Engineer: The target is a plasmid stabilization protein from Bacteroidota, possibly a single domain of it, and the binder is a nanobody.

Target sequence: MVKRKIEWSSQSKADLSNILEFFYIRNGSKTYSNKLNSKLRKAIRLLSKHPLIGIQSDVENIRAIIEGDYAIFYQIVEGTIRIITIWDCRQNPDNLTIKK

Starting nanobody: EVQLVESGGGLVQPGGSLRLSCAASGRTISDYYLAWYRQAPGKGRELVAGISRSDRTRYADSVKGRFTISRDNAKNTLYLQMNSLRPEDTAVYYCAAFRLRASGGGGTELSLTSYWGQGTLVTVSS

Predicted starting complex, target first:
Amino acid sequence: MVKRKIEWSSQSKADLSNILEFFYIRNGSKTYSNKLNSKLRKAIRLLSKHPLIGIQSDVENIRAIIEGDYAIFYQIVEGTIRIITIWDCRQNPDNLTIKK
Amino acid sequence: EVQLVESGGGLVQPGGSLRLSCAASGRTISDYYLAWYRQAPGKGRELVAGISRSDRTRYADSVKGRFTISRDNAKNTLYLQMNSLRPEDTAVYYCAAFRLRASGGGGTELSLTSYWGQGTLVTVSS
Repeated sequence: MVKRKIEWSSQSKADLSNILEFFYIRNGSKTYSNKLNSKLRKAIRLLSKHPLIGIQSDVENIRAIIEGDYAIFYQIVEGTIRIITIWDCRQNPDNLTIKK
Repeated sequence: EVQLVESGGGLVQPGGSLRLSCAASGRTISDYYLAWYRQAPGKGRELVAGISRSDRTRYADSVKGRFTISRDNAKNTLYLQMNSLRPEDTAVYYCAAFRLRASGGGGTELSLTSYWGQGTLVTVSS
């Protein structure tokens, strides 16, 4: 398999939307939000061809990558990379605990 | 649990090379995703290079082809070989270790833990 599909969970879509909206409202413009969106989506696209570059968990098919201040959690499933959630590491810079 | 100590920083001329080391203690580095980050004055901390438990590597675009991340599990040490250094590589470089735990069906509970060294300064200047 050369390439896997990227599928976004409902949670991850909401997470990204909330992150981008926060900066849009705070800054009064979309400039930073667009740049951040581009960075995060670029990191996620890398997983299509290179799903094993992420931080491995104690569950073999669940991993994370760090991009800037965000952790992107994903699951490797048959033919697909499922984006589980996106979390702001700054809220707990040394330790992160996330529940669905 | 794991403690990380960086070394090898210093002053180097443009075009020069430097090798950073990160000695780990308390736990074996074979259990962790490892990375080098850097922070230049007035900027946020950015990923330079990462290496997975299975030796898959990731590099920032700005350092690809010039920097090489590696580890020696027997010596419990992470390395960053920096070649063709430029003034814009000037920063405090940090060693980091990450552990991700997942529980419940389909990863319903996730915990990402990070450990950081104190940093080592690299200055690239003529």

What is the site like?

Analyst: It is mostly strands and loops, mixing hydrophobic target residues such as Ile55, Ile62 and Phe73 with charged ones such as Lys42 and Glu67. Numbering is sequential along each chain, with no antibody scheme. Every structure and outcome here is a computed prediction, not a laboratory measurement.

Engineer: Each trial mutates the parent, the best nanobody so far. Trial 1 makes R56Y in CDR2 and F98Y, G107T and T108I in CDR3. Arg56 touches target Leu52 and Ile53, and Phe98 target Ile55, while Gly107 and Thr108 only graze the target. What happens?

Analyst: It scores above the start and becomes the parent. Ile108 meets target Ile62 and Lys100 and pairs backbones with Ile98. Tyr98 adds target Ile66, Tyr56 keeps the same neighbours, and Thr107 stays peripheral. The added packing may outweigh a backbone bond lost between binder Leu100 and target Asp58.

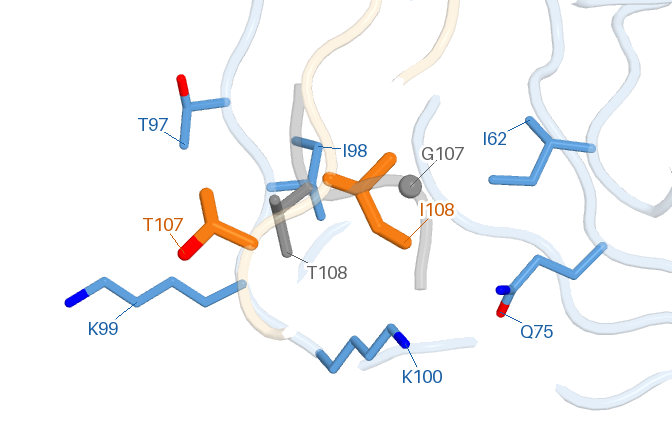
T108I and G107T appear with old side chains gray, new ones orange, and target residues including Ile62, Ile98 and Lys100 blue. The close-ups each come from a single predicted structure, whose polar contacts are dashed; the discussion ignores those that don't recur across predictions.

Engineer: Trial 2 makes Y56A, L110F and S111D. Tyr56 lies against target Leu52 and Ile53, Leu110 touches target Phe73 and pairs with Leu96, and Ser111 hydrogen-bonds to the target's Asp94 backbone.

Analyst: The set is predicted to be beneficial and is carried forward. Phe110 contacts target Ile62, Phe73, Ile84, Thr85 and Trp87, pairing backbones with Lys100. Asp111 meets target Lys99, and Ala56 retains the tyrosine's contacts. The phenyl ring plausibly fills a hydrophobic pocket more fully, though its contribution is not isolated.

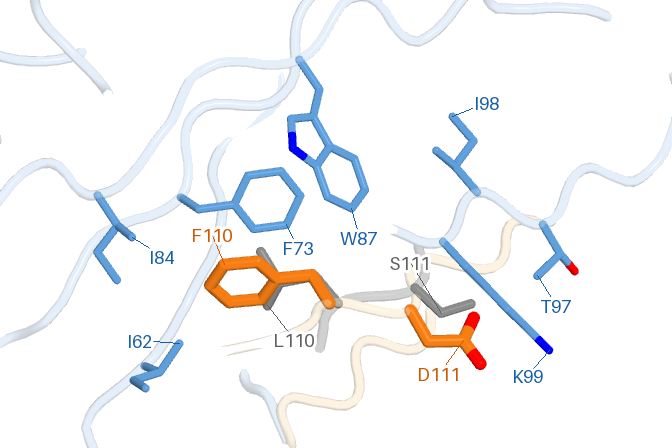
L110F and S111D are shown with target Phe73, Ile84, Trp87 and Lys99.

Engineer: Trial 3 has R101P, A102V and D111S. Arg101 and Ala102 engage target Asp58, the alanine also touching Val59 and Ile62, while Asp111 rests on target Lys99.

Analyst: This scores below the parent and is dropped. The pose shifts, Pro101 hardly reaches target Asp58, Val102 loses target Ile62, and Ser111 leaves target Lys99. Proline may restrict the loop unfavorably, but the effects cannot be separated.

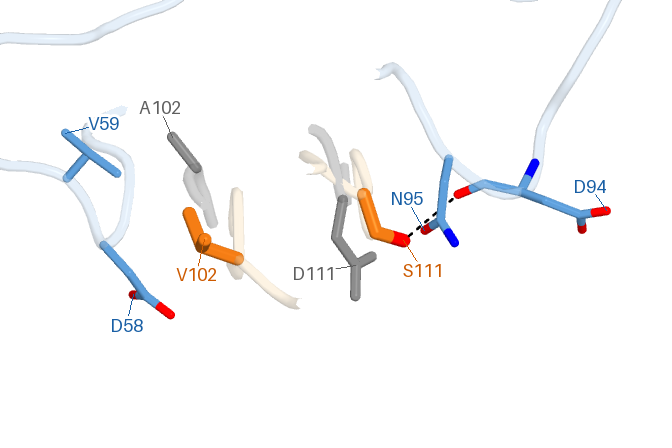
A102V and D111S are shown near target Asp58, Val59 and Asn95, with the parent laid onto the new pose.

Engineer: What about trial 4, with R101T, F110Y, D111S and L112Y? Arg101 and Asp111 touch target Asp58 and Lys99 respectively, while Phe110 and Leu112 share target Phe73.

Analyst: It is predicted to be strongly deleterious, and no reliable binding arrangement emerges. A buried hydroxyl or extra bulk near target Phe73 could be responsible.

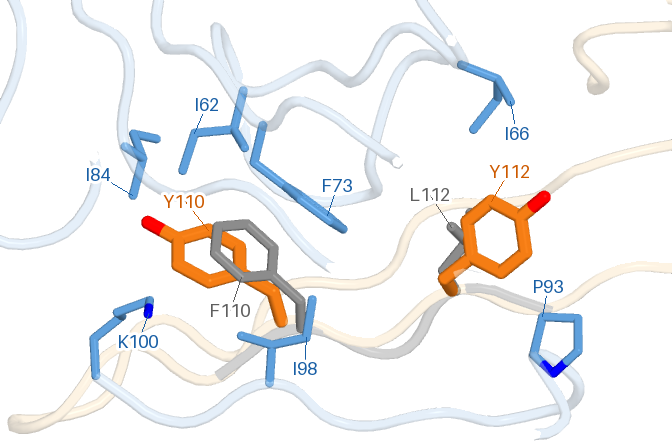
F110Y and L112Y are shown with target Ile62, Phe73 and Ile98.

Engineer: Trial 5 makes E109N, T113Y and S114R. In that order, the old residues touch target Lys100, hydrogen-bond to Thr97 and pair backbones with Leu96.

Analyst: The prediction is neutral, so the parent stays. Asn109 and Arg114 only brush the target, and Tyr113 has no lasting partner. Binder Phe110 trades target Ile84 and Thr85 for Ser57 and Val59, so new contacts may offset the losses.

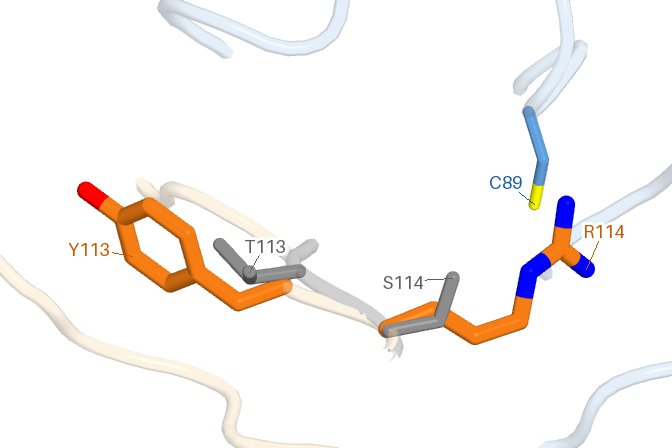
S114R and T113Y are shown with target Cys89, the parent laid onto the new pose.

Engineer: Trial 6 combines D55G, R58L and D111S. Asp55 has no stable contact, and Asp111 touches target Lys99. Arg58 lies along target Ile53 and Ile65, bonds to the Ile66 backbone and forms a salt bridge with Glu67.

Analyst: It scores far below the parent. Leu58 keeps only target Ile53, the nanobody moves, and binder Asp61 loses its salt bridge to target Lys42. Leucine cannot replace arginine's polar bonds, which probably contributes.

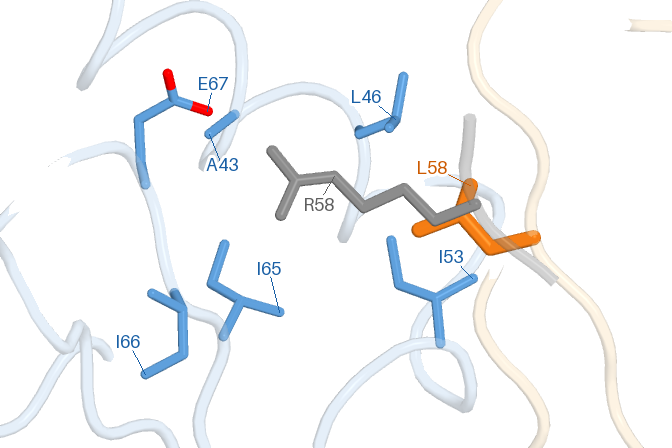
R58L is shown with target Ile53, Ile65, Ile66 and Glu67.

Engineer: Trial 7 brings Y33W, S52K and F110I. Tyr33, in CDR1, covers target Gly54 and Ile55, Ser52 skims the same loop, and Phe110 occupies the pocket by target Trp87.

Analyst: These are predicted to be highly deleterious, leaving the nanobody's placement uncertain. Larger residues might crowd the target loop, and isoleucine might underfill the pocket.

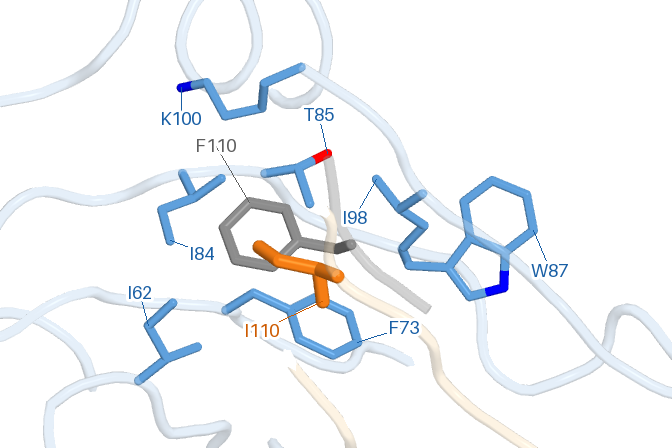
F110I is shown with target Phe73, Ile84 and Trp87.

Engineer: How does trial 8 fare, with R58F, L100W and A102H? Arg58 bridges to target Glu67. Leu100 sits among target Ser57, Arg63, Ala64 and Phe73, and Ala102 against target Val59 and Ile62.

Analyst: It falls far below the parent, with no trustworthy pose to inspect. The arginine's charge is gone, and the new CDR3 rings may be too large for their spaces.

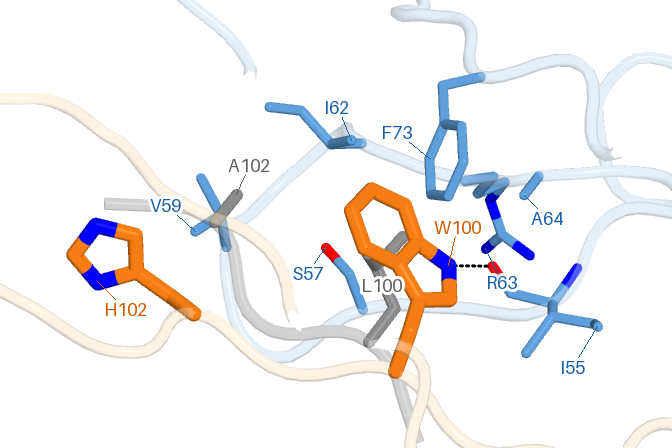
L100W and A102H are shown with target Ser57, Val59, Ile62 and Phe73.

Engineer: Trial 9 makes R58Y, F110L and D111G, changing the partners of target Glu67, the Phe73 pocket and Lys99.

Analyst: The predicted effect is strongly deleterious. The complex is too uncertain to assign contacts, but giving up both a salt bridge and aromatic packing is a plausible cause.

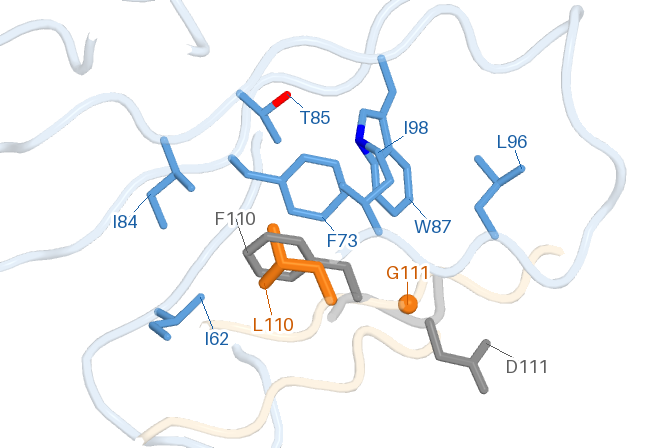
F110L and D111G are shown with target Phe73, Trp87 and Ile98.

Engineer: Trial 10 has A56L, L100H, F110Y and L112M. Ala56 touches target Leu52 and Ile53, and the other three all meet target Phe73.

Analyst: The variant scores far below the parent and has no dependable pose. Histidine and tyrosine bring polar groups to a largely hydrophobic cluster, where they may lack hydrogen-bond partners.

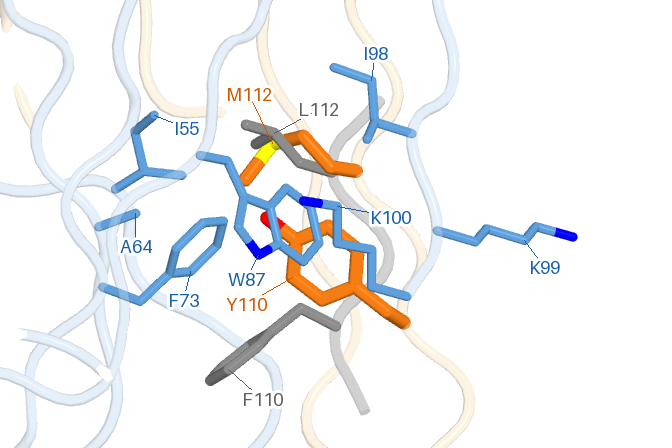
F110Y and L112M are shown near target Phe73 and Trp87, with the variant laid onto the parent's pose.

Engineer: Trial 11 makes Y33D, Y98V and R101K. Tyr33 touches target Gly54 and Ile55, Tyr98 target Ile55 and Ile66, and Arg101 target Asp58. What follows?

Analyst: A large deleterious effect is predicted. In a shifted pose, Asp33 bonds to the target's Gln56 backbone but leaves Gly54, Val98 loses target Ile66, and Lys101 keeps target Asp58. The smaller side chains still reach target Ile55, but probably cover it less well than two rings.

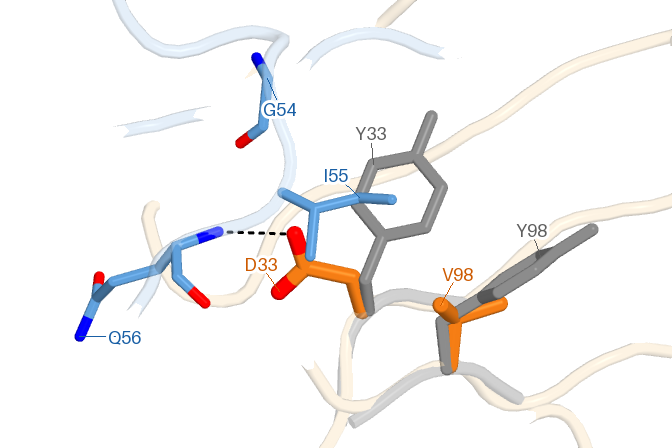
Y33D and Y98V are shown near target Gly54, Ile55 and Gln56, with the parent laid onto the new pose.

Engineer: Trial 12 combines S54P, R58H and Y115V. Ser54 grazes target Leu52, Arg58 holds target Ile66 and Glu67, and Tyr115 leans on target Asn95.

Analyst: It scores far below the parent, without a convincing docked position. Histidine is shorter than arginine and mostly uncharged, so it may fail to keep the salt bridge. Proline could also distort CDR2.

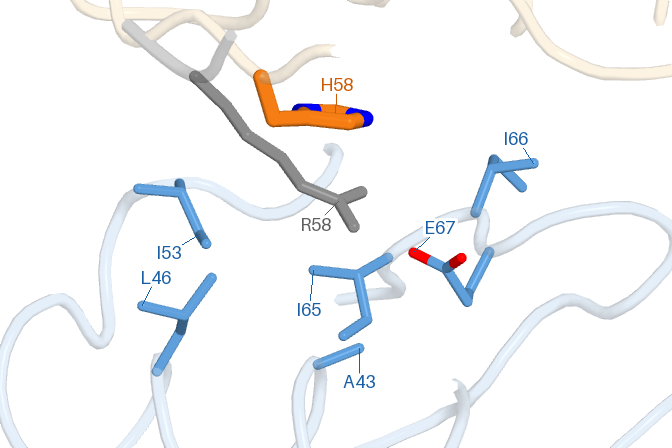
R58H is shown with target Ile53, Ile66 and Glu67.

Engineer: In trial 13 the mutations are L100E, R101G and S114L. Leu100 reaches target Phe73 and, like Arg101, engages target Asp58. Ser114 pairs backbones with target Leu96.

Analyst: Together they are predicted to be severely deleterious, and the interface is unresolved. Burying a carboxylate is usually costly, and glycine may loosen the loop.

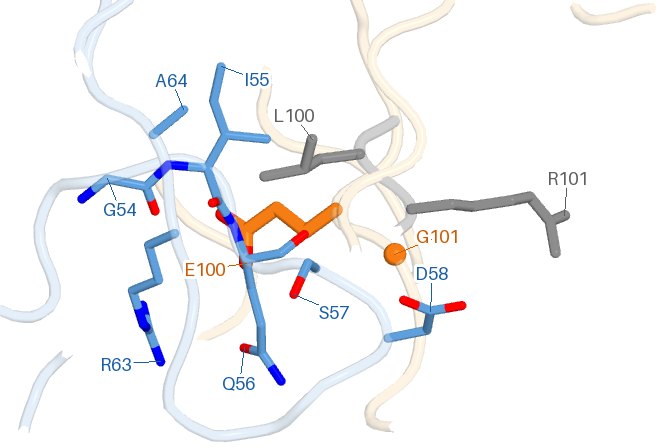
L100E and R101G are shown near target Ser57, Asp58 and Arg63, with the variant laid onto the parent's pose.

Engineer: Trial 14 makes R58Y, Y98F and F110L. Arg58 pairs with target Glu67, Tyr98 spans target Ile55 and Ile66, and Phe110 fills its pocket.

Analyst: This one scores far below the parent. Tyr58 touches target Leu46 and Ile53 but lacks arginine's polar bonds, Leu110 reaches only target Phe73, and Phe98 keeps both neighbours. The salt bridge to target Lys42 also disappears. The contacts suggest positions 58 and 110 as likelier causes than 98.

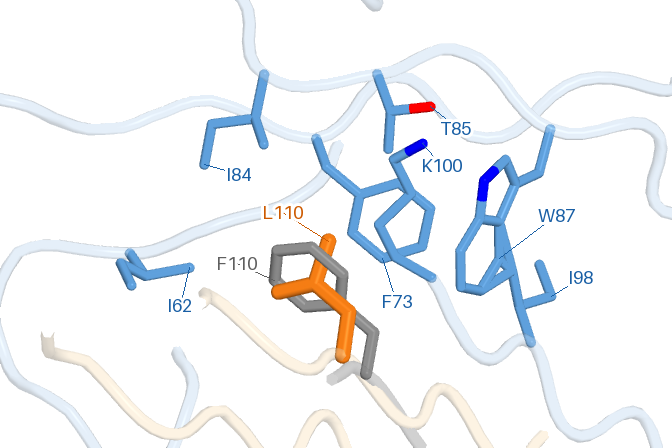
F110L is shown with target Ile62, Phe73, Ile84 and Trp87.

Engineer: Trial 15 makes S54E, A102V and G104L. Ser54 grazes target Leu52, Ala102 engages target Asp58, Val59 and Ile62, and Gly104 has no regular partner.

Analyst: It scores above the parent and replaces it. Glu54 forms a salt bridge with target Arg63, Leu104 settles against target Val59, and Val102 preserves alanine's contacts. Charge pairing and extra hydrophobic cover may both help. Valine also appears in the unfavorable trial 3, so its own value is unclear.

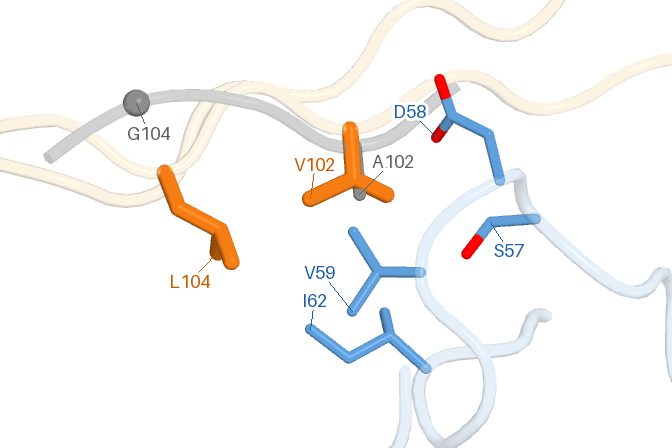
A102V and G104L are shown with target Asp58, Val59 and Ile62.

Engineer: Trial 16 has L100D, L112Y, T113H and Y115L. Both leucines touch target Phe73, Thr113 skims target Leu96 and Thr97, and Tyr115 meets target Asn95.

Analyst: The combination is predicted to be strongly deleterious, with no credible pose. A charge and a bulkier ring may disrupt the packing around target Phe73.

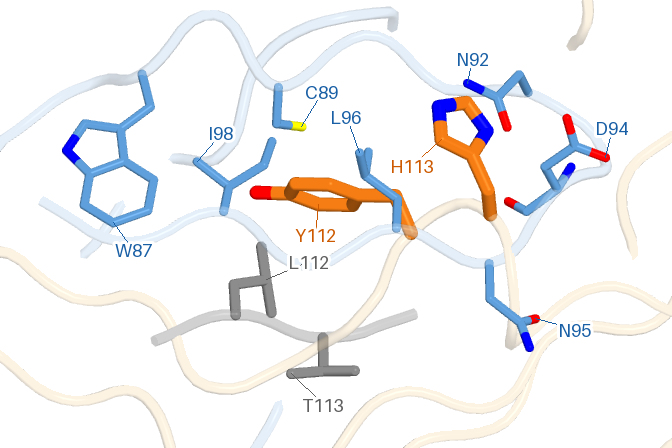
L112Y and T113H are shown near target Trp87, Leu96 and Ile98, with the variant laid onto the parent's pose.

Engineer: Trial 17 makes E54S, Y98F, G106D and F110L. Glu54 bridges to target Arg63, Tyr98 touches target Ile55 and Ile66, Gly106 is free, and Phe110 meets target Phe73, Ile84, Thr85 and Trp87.

Analyst: It lands far below the parent. Ser54 and Asp106 make no consistent contact, Phe98 keeps its partners, and Leu110 retains only target Phe73. The lost salt bridge and emptier pocket are the likeliest explanations.

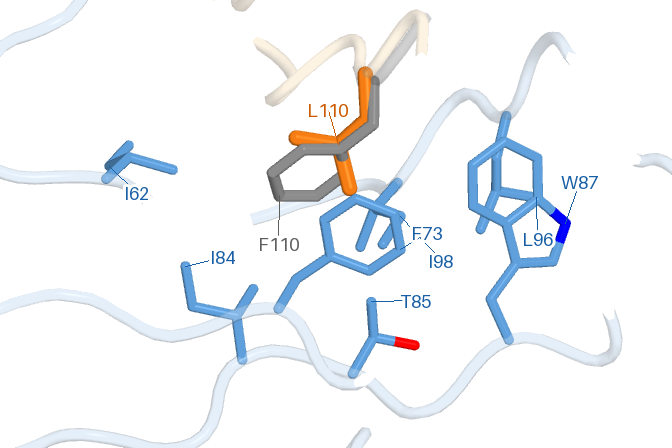
F110L is shown with target Phe73, Ile84, Thr85 and Trp87.

Engineer: Trial 18 combines Y98F, I108T and D111S. Tyr98 covers target Ile55 and Ile66, Ile108 has no persistent contact in this parent, and Asp111 touches target Lys99.

Analyst: It scores about level with the parent, which is kept. Phe98 holds the same contacts, Thr108 pairs backbones with target Lys100, and Ser111 brushes target Leu96 and Thr97. Small gains and losses elsewhere may cancel, and the tyrosine hydroxyl seems dispensable here.

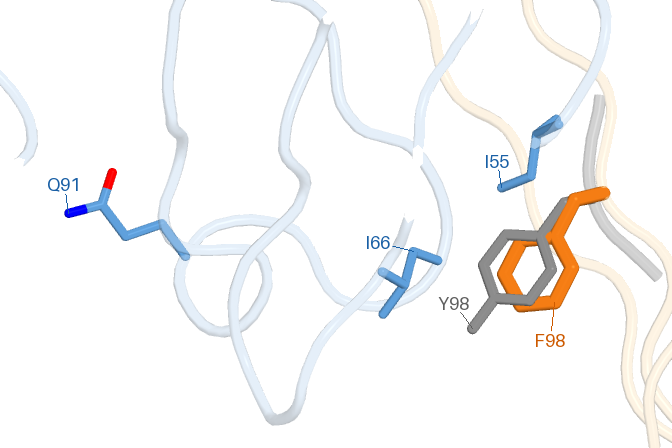
Y98F is shown with target Ile55, Ile66 and Gln91.

Engineer: Which design is best overall?

Analyst: The one from trial 15, which scores far above the start and has a confidently predicted interface. Relative to the start, it carries S54E, R56A, F98Y, A102V, G104L, G107T, T108I, L110F and S111D.

Final nanobody: EVQLVESGGGLVQPGGSLRLSCAASGRTISDYYLAWYRQAPGKGRELVAGISREDATRYADSVKGRFTISRDNAKNTLYLQMNSLRPEDTAVYYCAAYRLRVSLGGTIEFDLTSYWGQGTLVTVSS

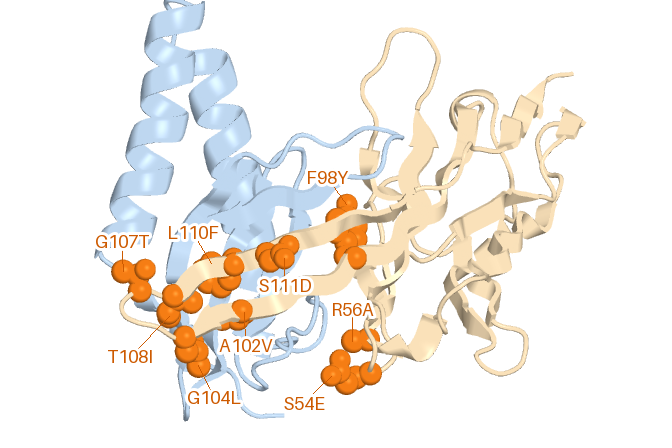
The whole final complex shows the target in pale blue and the binder in pale orange, with side chains that differ from the start as orange spheres.

Engineer: So what does this target want from a binder?

Analyst: The mutations come in groups, so preferences at single positions are inferences. The predictions favor a hydrophobic CDR3 cluster around target Phe73, made of binder Leu100, Phe110 and Leu112, with the phenyl ring reaching target Ile84 and Trp87. CDR3 also makes backbone hydrogen bonds with target Asp58, Leu96, Ile98 and Lys100.

Around that core, they favor aromatic binder residues at 33 and 98 over target Ile55, with tyrosine at 33 and tyrosine or phenylalanine at 98, plus aliphatic residues at 102 and 104 beside target Val59. Binder Arg58, Glu54 and Asp61 supply charges matching target Glu67, Arg63 and Lys42 respectively.

Binder positions 108, 109, 111, 113 and 114 look more tolerant. The predictions disfavor combinations that replace Arg58, put polar or oversized side chains at 100, enlarge Leu112, or exchange Phe110 for an aliphatic residue or tyrosine.